Designing a minibinder for Bacteroidota glutamate racemase

The target was glutamate racemase from Bacteroidota.

Target sequence: MMQKGKIGVFDSGFGGLTVLRAIIGELPNYPFIYFGDNARAPYGNKSFDLIYDYTLEGVKFLFNQGCELVILACNTASAKALRTIQQKDLPRIAPTKRVLGVIRPSTEEIASFTRSGYVGILGTEGTVNSGSYLMELSKISPNLTVFQQACPLWVPLIEERQYETMAGKMIIASDLEQLFSKNKEIDTVLLACTHYPIIKSMIEQTVGYRAKIIEQGPLVAAKLKEYLRRHPEIENSLGLSGEIAFFTTEREDYFNEHASEIYGTMIKAQQIQLS

Starting binder sequence: DDDEKEEMLRVLAKLFKKYLKYYYGNYPSGSKITLKDFTKEQLKEFIDIFKKYFGNYFTDEDFERLLKLLQ

In silico complex, binder last:
């Protein structure tokens, strides 16, 4: 009755905290719920049907927790599940609620960072193979020349904290050089996975002056702020408590340790099971 | 250096085990997974990824050592 709605943030794991952190920095007074499906992560190489099913389960969980709006922070979920959920599921299960992704906010802003007009996208195999960034950018910024590079081992190496090992550094450097081998004019690189900002400093060191390295969190935060201003029916449904709750499908002690490091303050998540 | 190679193979085994488990497996965290749990097509993808990053760095003997570490 007095409890107004919340904003949900869904990710396949704890990488989505890089997006949540930025959103809260811009919008600190709304209540948030973060849900990470860590037990079934990573999503990036899973089939379309499995990603869709898992994402829909996460969205339903967040709606049941009182969210009026859910952000799919996961690029793979945004690329493969968002449109279907919006078009087929929402009219039936929650017609007044909204689900938004991270691809559109990123594609709307990336043109502002490039001077050459040549941009790179680093993503999971699922994101790259979906073609979602190429399709969206051809519509919004057709003058850009866009190159994609799949980075299939980056989420594993980040989650296993192997990015400072010799093997990890070779994997990272190899994928970055593969991207730049596609075109020397690339001056802007989007980190199109929620985990990738965790190693942003290493990426910047390897890339050097060749390109700006852009993470999605700040872009999503700015666009969400604009979205709420344009949609008072959604904004007015939200509370103003500033409370943040965290849920995961993984063991709490494991999630809290990694999540607190990424988020920058202590996190106490509640383990849940989806069925 | 052989010690550096061995350390890299141990890291690679850890990474590929995590990759294979999450991409193809439905096992709880901590479950033991072997190469026999995967189809020929899934193993081909693993081999292609290994060759992409390390095919010019490691010999066939090194790859056999990696496969043993995945057990």
């Amino acid at each position: 009755m007095m409890q107004k709605g919340k904003i949900g943030v869904f990710d396949s794991g704890f990488g989505g905290l890089t997006v949540l952190r930025a959103i809260i920095g811009e919008l600190p007074n709304y209540p948030f719920i973060y849900f990470g499906d860590n037990a079934r992560a990573p999503y990036g190489n899973k089939s379309f049907d499995l990603i869709y099913d898992y994402t829909l389960e996460g969205v339903k969980f967040l709606f049941n927790q009182g969210c009026e709006l859910v952000i799919l922070a996961c690029n793979t979920a945004s690329a493969k599940a968002l449109r279907t959920i919006q078009q087929k599921d929402l009219p039936r299960i929650a017609p007044t609620k909204r689900v938004l992704g991270v691809i559109r906010p990123s594609t709307e802003e990336i043109a502002s960072f490039t001077r050459s007009g040549y941009v790179g996208i680093l993503g999971t195999e699922g994101t790259v193979n979906s073609g979602s960034y190429l399709m969206e950018l051809s519509k919004i910024s057709p003058n850009l020349t866009v190159f994609q590079q799949a980075c299939p081992l980056w989420v594993p190496l980040i989650e296993e904290r192997q990015y400072e090992t010799m093997a990890g550094k070779m994997i990272i450097a190899s994928d970055l050089e593969q991207l730049f081998s596609k075109n020397k004019e690339i001056d802007t690189v989007l980190l199109a996975c929620t985990h990738y900002p965790i190693i942003k400093s290493m990426i910047e060191q390897t890339v050097g002056y060749r390109a700006k390295i852009i993470e999605q969190g700040p872009l999503v935060a700015a666009k969400l702020k604009e979205y709420l201003r344009r949609h008072p029916e959604i904004e007015n449904s939200l509370g103003l408590s500033g409370e943040i709750a965290f849920f995961t499908t993984e063991r709490e002690d494991y999630f809290n340790e990694h999540a607190s490091e990424i988020y920058g303050t202590m996190i106490k998540a509640q383990q849940i099971q989806l069925s | 250096d052989d010690d550096e190679k061995e350390e890299m193979l141990r890291v690679l085994a850890k990474l590929f085990k995590k990759y294979l488990k999450y991409y193809y497996g439905n096992y709880p965290s901590g479950s033991k997974i072997t190469l026999k749990d995967f189809t020929k097509e899934q193993l081909k993808e693993f081999i292609d990824i290994f060759k992409k990053y390390f095919g010019n760095y490691f010999t066939d003997e090194d790859f056999e050592r990696l496969l043993k570490l995945l057990q």

All structures and judgments of binding here came from prediction, and none was measured.

The first variant made the swaps F16N and Y23W in the starting design, which served as the reference. F16 had packed against the target's L153, and Y23 against its N45. The calculation strongly disfavored the pair. W23 reached target N45, P152 and L153, but N16 made no lasting contact, and the binder's L12 and K18 lost some packing. A small polar amide is a poor partner for leucine, so losing the phenyl ring was a plausible cause, though the bulky tryptophan may have contributed.

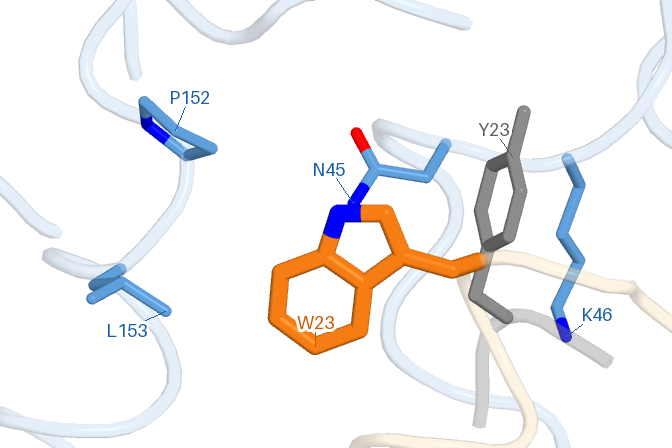
Y23W beside target N45, K46, P152 and L153, with the old side chain in gray, the new in orange and the target's residues in blue. Throughout, dashed lines are the polar contacts of just the one model drawn; a bond that most other predictions lack is treated as absent in the text.

L15Y and K18M were tried together. L15 had rested on target P156, L157 and Q162, while K18 lay against P156 and formed salt bridges with E159 and E160. Predicted affinity decreased sharply, and the binder could not be placed with confidence. Tyrosine may have been too large for the leucine's site, and methionine gave up the charge pairing, but there were no reliable contacts to test either idea.

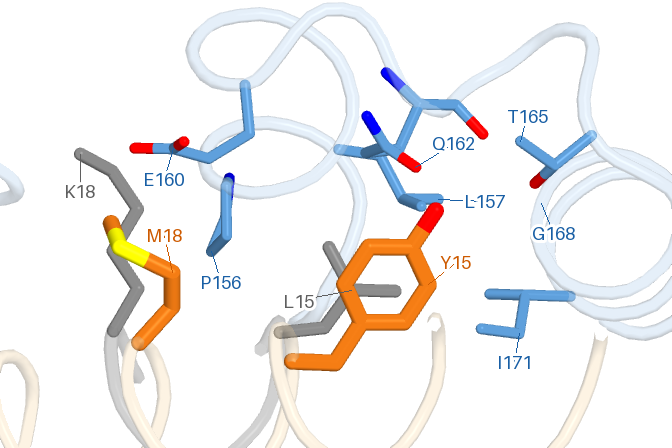
L15Y and K18M with target P156, L157, E160, Q162, T165, G168 and I171.

The next variant combined K32D, at a loop position with no steady target contact, and K52R, at a lysine that formed a salt bridge with target D175. Predicted affinity was essentially unchanged. Neither new residue held a contact, so the bridge was lost despite arginine's positive charge. It probably contributed little, as is common for exposed ion pairs.

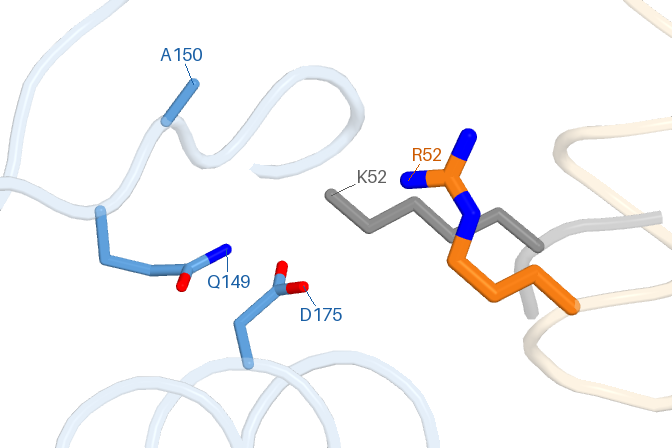
K52R near target Q149, A150 and D175.

I49L and F54Y both altered the binder's second helix, where I49 had touched target L153 and F54 had packed on M170 and I171. This variant was disfavored by the calculation. L49 only grazed target E125. Y54 left M170 to lie against L153, I171, S174 and D175, hydrogen bonding to the last, while the binder's Y53 lost L153 and K52 lost its salt bridge. The new hydrogen bond apparently did not repay the rearranged hydrophobic packing, though either swap could have been responsible.

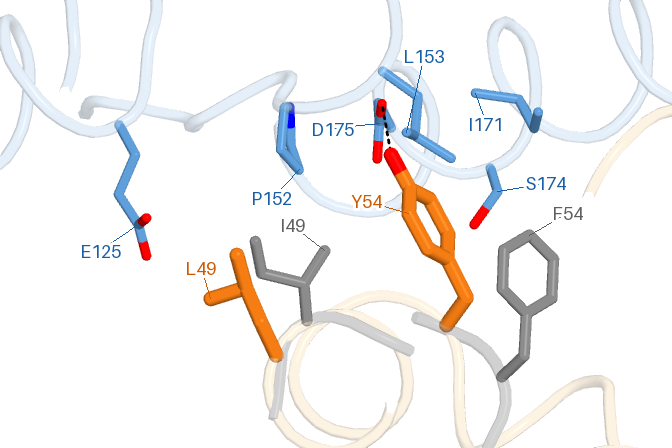
F54Y and I49L, with the old binder laid onto the new pose, among target E125, P152, L153, I171, S174 and D175.

Y22D and Y53F each replaced a tyrosine. Y22 had sat on target P42, and Y53 had covered L153, I171, S174 and D175 while hydrogen bonding to D175. Predicted affinity decreased. F53 kept the packing but lacked the hydroxyl for that bond. D22 brought a negative charge close to target E159, and the binder's K18 lost its bridge to E160. Both repulsion and the missing hydrogen bond were reasonable explanations.

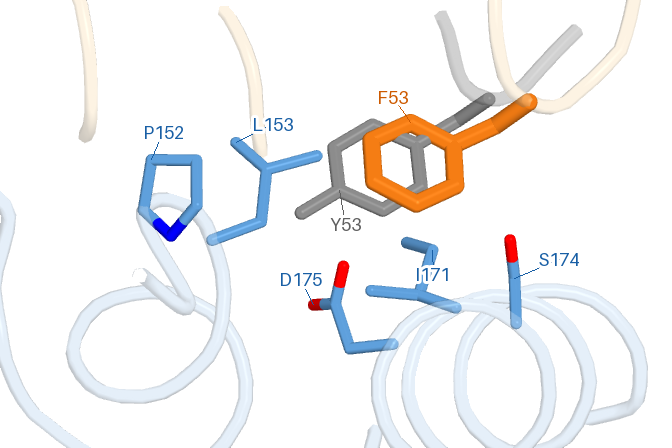
Y53F against target P152, L153, I171, S174 and D175.

Y53N changed that same tyrosine alone, removing its ring from target L153 and I171 and its hydroxyl from D175. The calculation disfavored the swap. N53 made only a hydrogen bond to target S174, and new contacts from binder I49 to P152 and binder K52 to Q178 did not compensate. The site seemed to need a side chain that could both cover nonpolar surface and reach the aspartate.

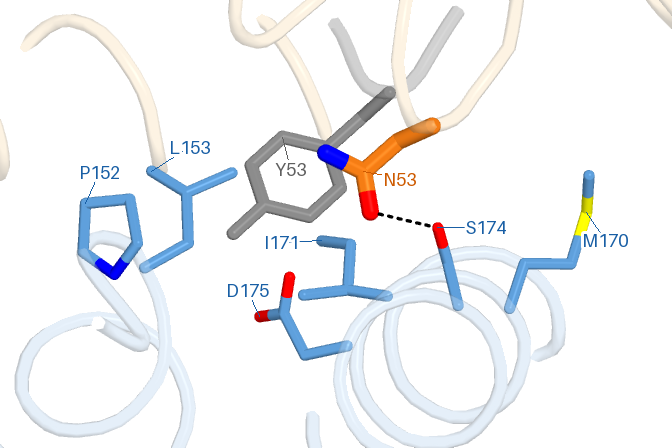
Y53N with target P152, L153, M170, I171, S174 and D175.

K21R exchanged one basic residue for another at a first-helix position with no stable target contact. The calculation showed no real preference. R21 also stayed clear of the target, which probably explained the indifference.

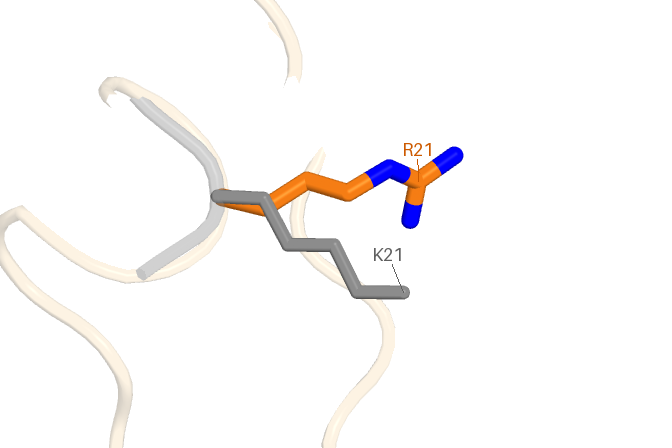
K21R, with no target residue close enough to be drawn.

Y19A was paired with Y53W. Y19 had packed on target P152, L153 and P156 and hydrogen bonded to E125, while Y53 had occupied its site between L153 and D175. A large decrease in predicted affinity followed, with no dependable binding pose. Alanine removed most of one contact residue and tryptophan enlarged another, so a gap, crowding or both may have unsettled the interface.

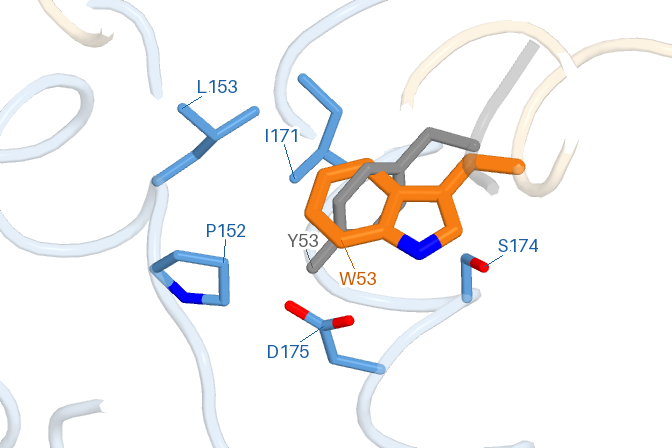
Y53W beside target P152, L153, I171, S174 and D175.

K18Y and Y23Q came next, replacing the lysine that bridged target E159 and E160 and the tyrosine that touched N45. Predicted affinity stayed about level. Y18 packed along target V155, P156, E159 and E160, and Q23 made a backbone hydrogen bond with N45. Broader packing may have stood in for the salt bridges, or one swap may have offset the other.

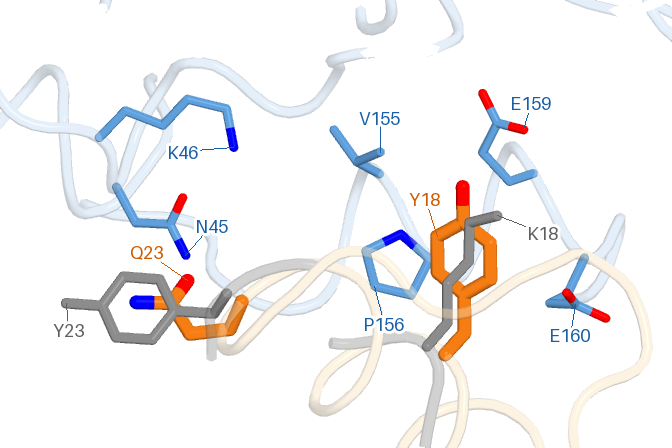
K18Y and Y23Q with target N45, K46, V155, P156, E159 and E160.

Y19R and E45Q changed two binder residues near target E125. Y19 had hydrogen bonded to it while packing on P152, L153 and P156, and E45 had held a like charge close by. The variant was neither favored nor disfavored. R19 formed a salt bridge with E125, touched N45 and hydrogen bonded to the backbone of P152, while Q45 made no steady contact. Better charge matching plausibly balanced the lost aromatic packing. None of the swaps so far was kept, and the starting design remained the reference.

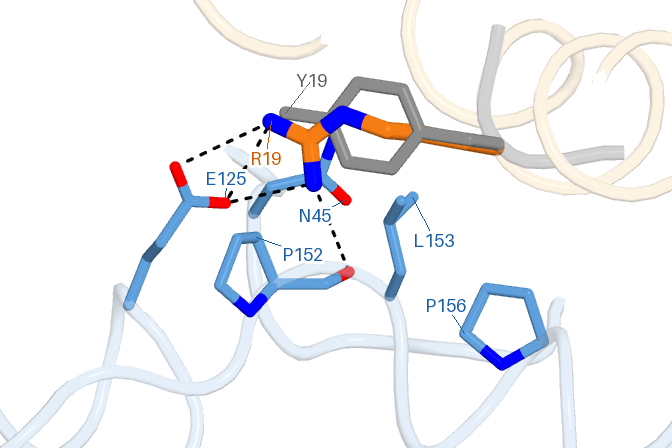
Y19R among target N45, E125, P152, L153 and P156.

L15I moved the branch point of the side chain that touched target P156, L157 and Q162. Predicted affinity increased, and this variant became the reference. I15 kept L157 and Q162 but traded P156 for L153, while the binder's Y19 lost its hydrogen bond to E125 and K18 lost some contact with E159. Since the swap was made alone, the gain belonged to it. Isoleucine's shape probably fitted the two target leucines better, with no change in size or polarity.

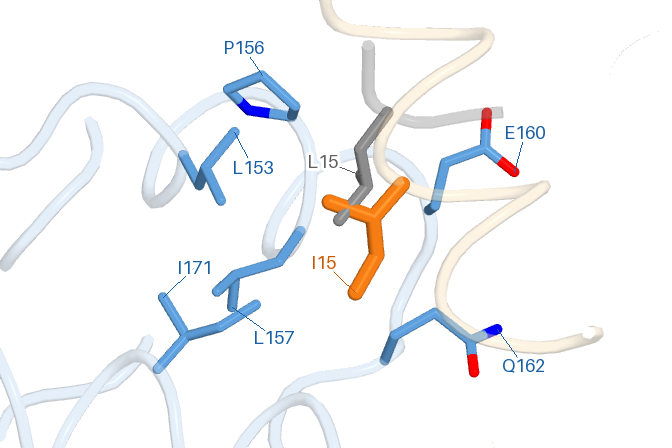
L15I with target L153, P156, L157, E160, Q162 and I171.

K18F and Y23F were made on the I15 reference. There, K18 touched target P156 and bridged E159 and E160, and Y23 packed on P42 and P156. The pair was disfavored by the calculation. F18 lay against target P42, P156, E159 and E160, F23 added N45 to its contacts, and the binder's Y22 lost target V155. A wholly nonpolar ring may have suited the glutamates less well than lysine or tyrosine, although the lost hydroxyl at binder position 23 could also have mattered.

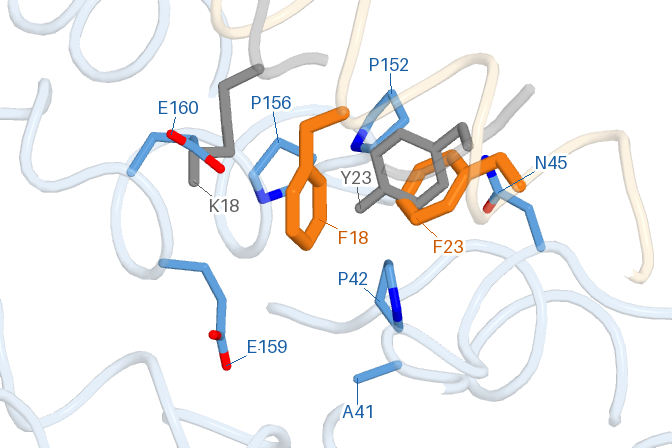
K18F and Y23F with target A41, P42, N45, P152, P156, E159 and E160.

Y27N replaced a loop tyrosine that had no persistent contact with the target. Predicted affinity barely moved, and the reference stood. N27 made no contact either. The binder's Y23 shifted from target P156 to N45, and its Y22 and S29 lost V155 and Y254, respectively, suggesting that these peripheral contacts mattered little.

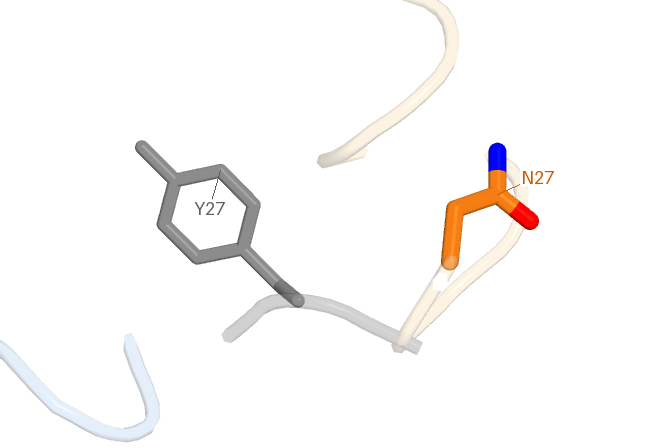
Y27N, with the old binder laid onto the new pose and no target residue close enough to be drawn.

K18G and S29G removed two side chains: the lysine paired with target E159 and E160, and a loop serine that touched Y254. The result was a decrease in predicted affinity. G18 only brushed target P156 and E160, and G29 hardly reached E250. Glycine at position 18 offered neither salt bridges nor substitute packing, and it tends to destabilize helices, making it the likelier cause, though the swaps were not separated.

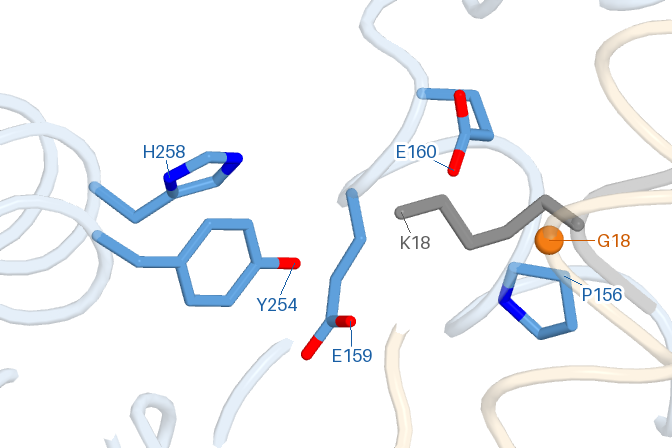
K18G near target P156, E159, E160, Y254 and H258.

N26M and T34E altered two loop residues, neither in steady contact with the target. The calculation favored this variant, and it became the reference. M26 and E34 made no lasting contacts either, while the binder's Y22 lost target V155 and S29 lost Y254. The contacts did not explain the gain. An effect on the loop's shape was possible, but neither swap could be credited alone.

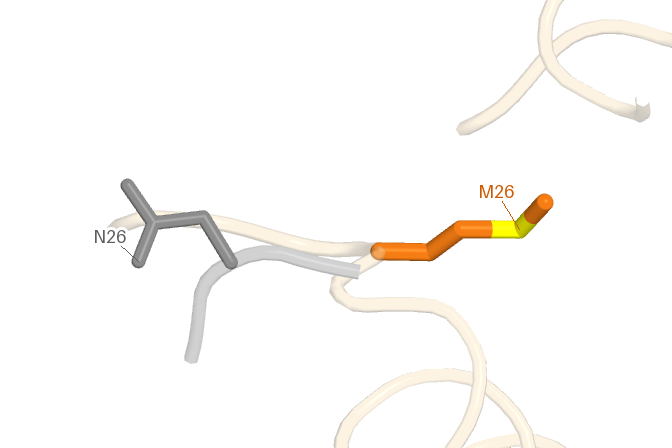
N26M, with the old binder laid onto the new pose and no target residue close enough to be drawn.

The best design carried L15I, N26M and T34E. It had a confidently modelled interface and was strongly favored over the starting design.

Final binder sequence: DDDEKEEMLRVLAKIFKKYLKYYYGMYPSGSKIELKDFTKEQLKEFIDIFKKYFGNYFTDEDFERLLKLLQ

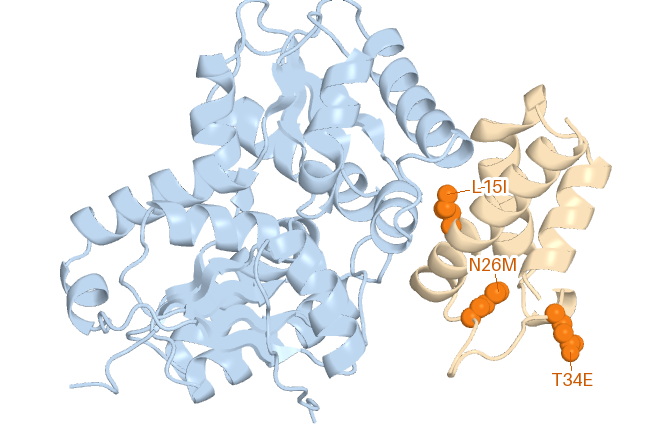
The final complex, with the target in pale blue, the binder in pale orange and the side chains that differ from the start as orange spheres.

Overall, the predictions favored nonpolar coverage of target L153, P156, L157, A167, M170 and I171. Isoleucine was preferred at binder position 15, and tyrosine at 53, where it combined packing with a hydrogen bond to target D175. Binder F16, I49 and F54 also looked worth keeping, though they were changed only in paired swaps. Binder M8, V11, L12 and Y57 completed the hydrophobic face but were never varied.

Near target E125, E159 and E160, the calculation accepted long side chains with a basic or hydroxyl group: lysine or tyrosine at binder position 18, and tyrosine or arginine at 19, with each alternative tested alongside another swap. The disfavored variants suggested avoiding an acid at binder position 22, a bulky ring at 15, small residues at 16, 18, 19 or 53, and a purely nonpolar side chain at 18. Binder positions 21, 27, 32 and 52 tolerated the swaps tried, and the M26 and E34 loop pair was favored despite making no steady contact with the target.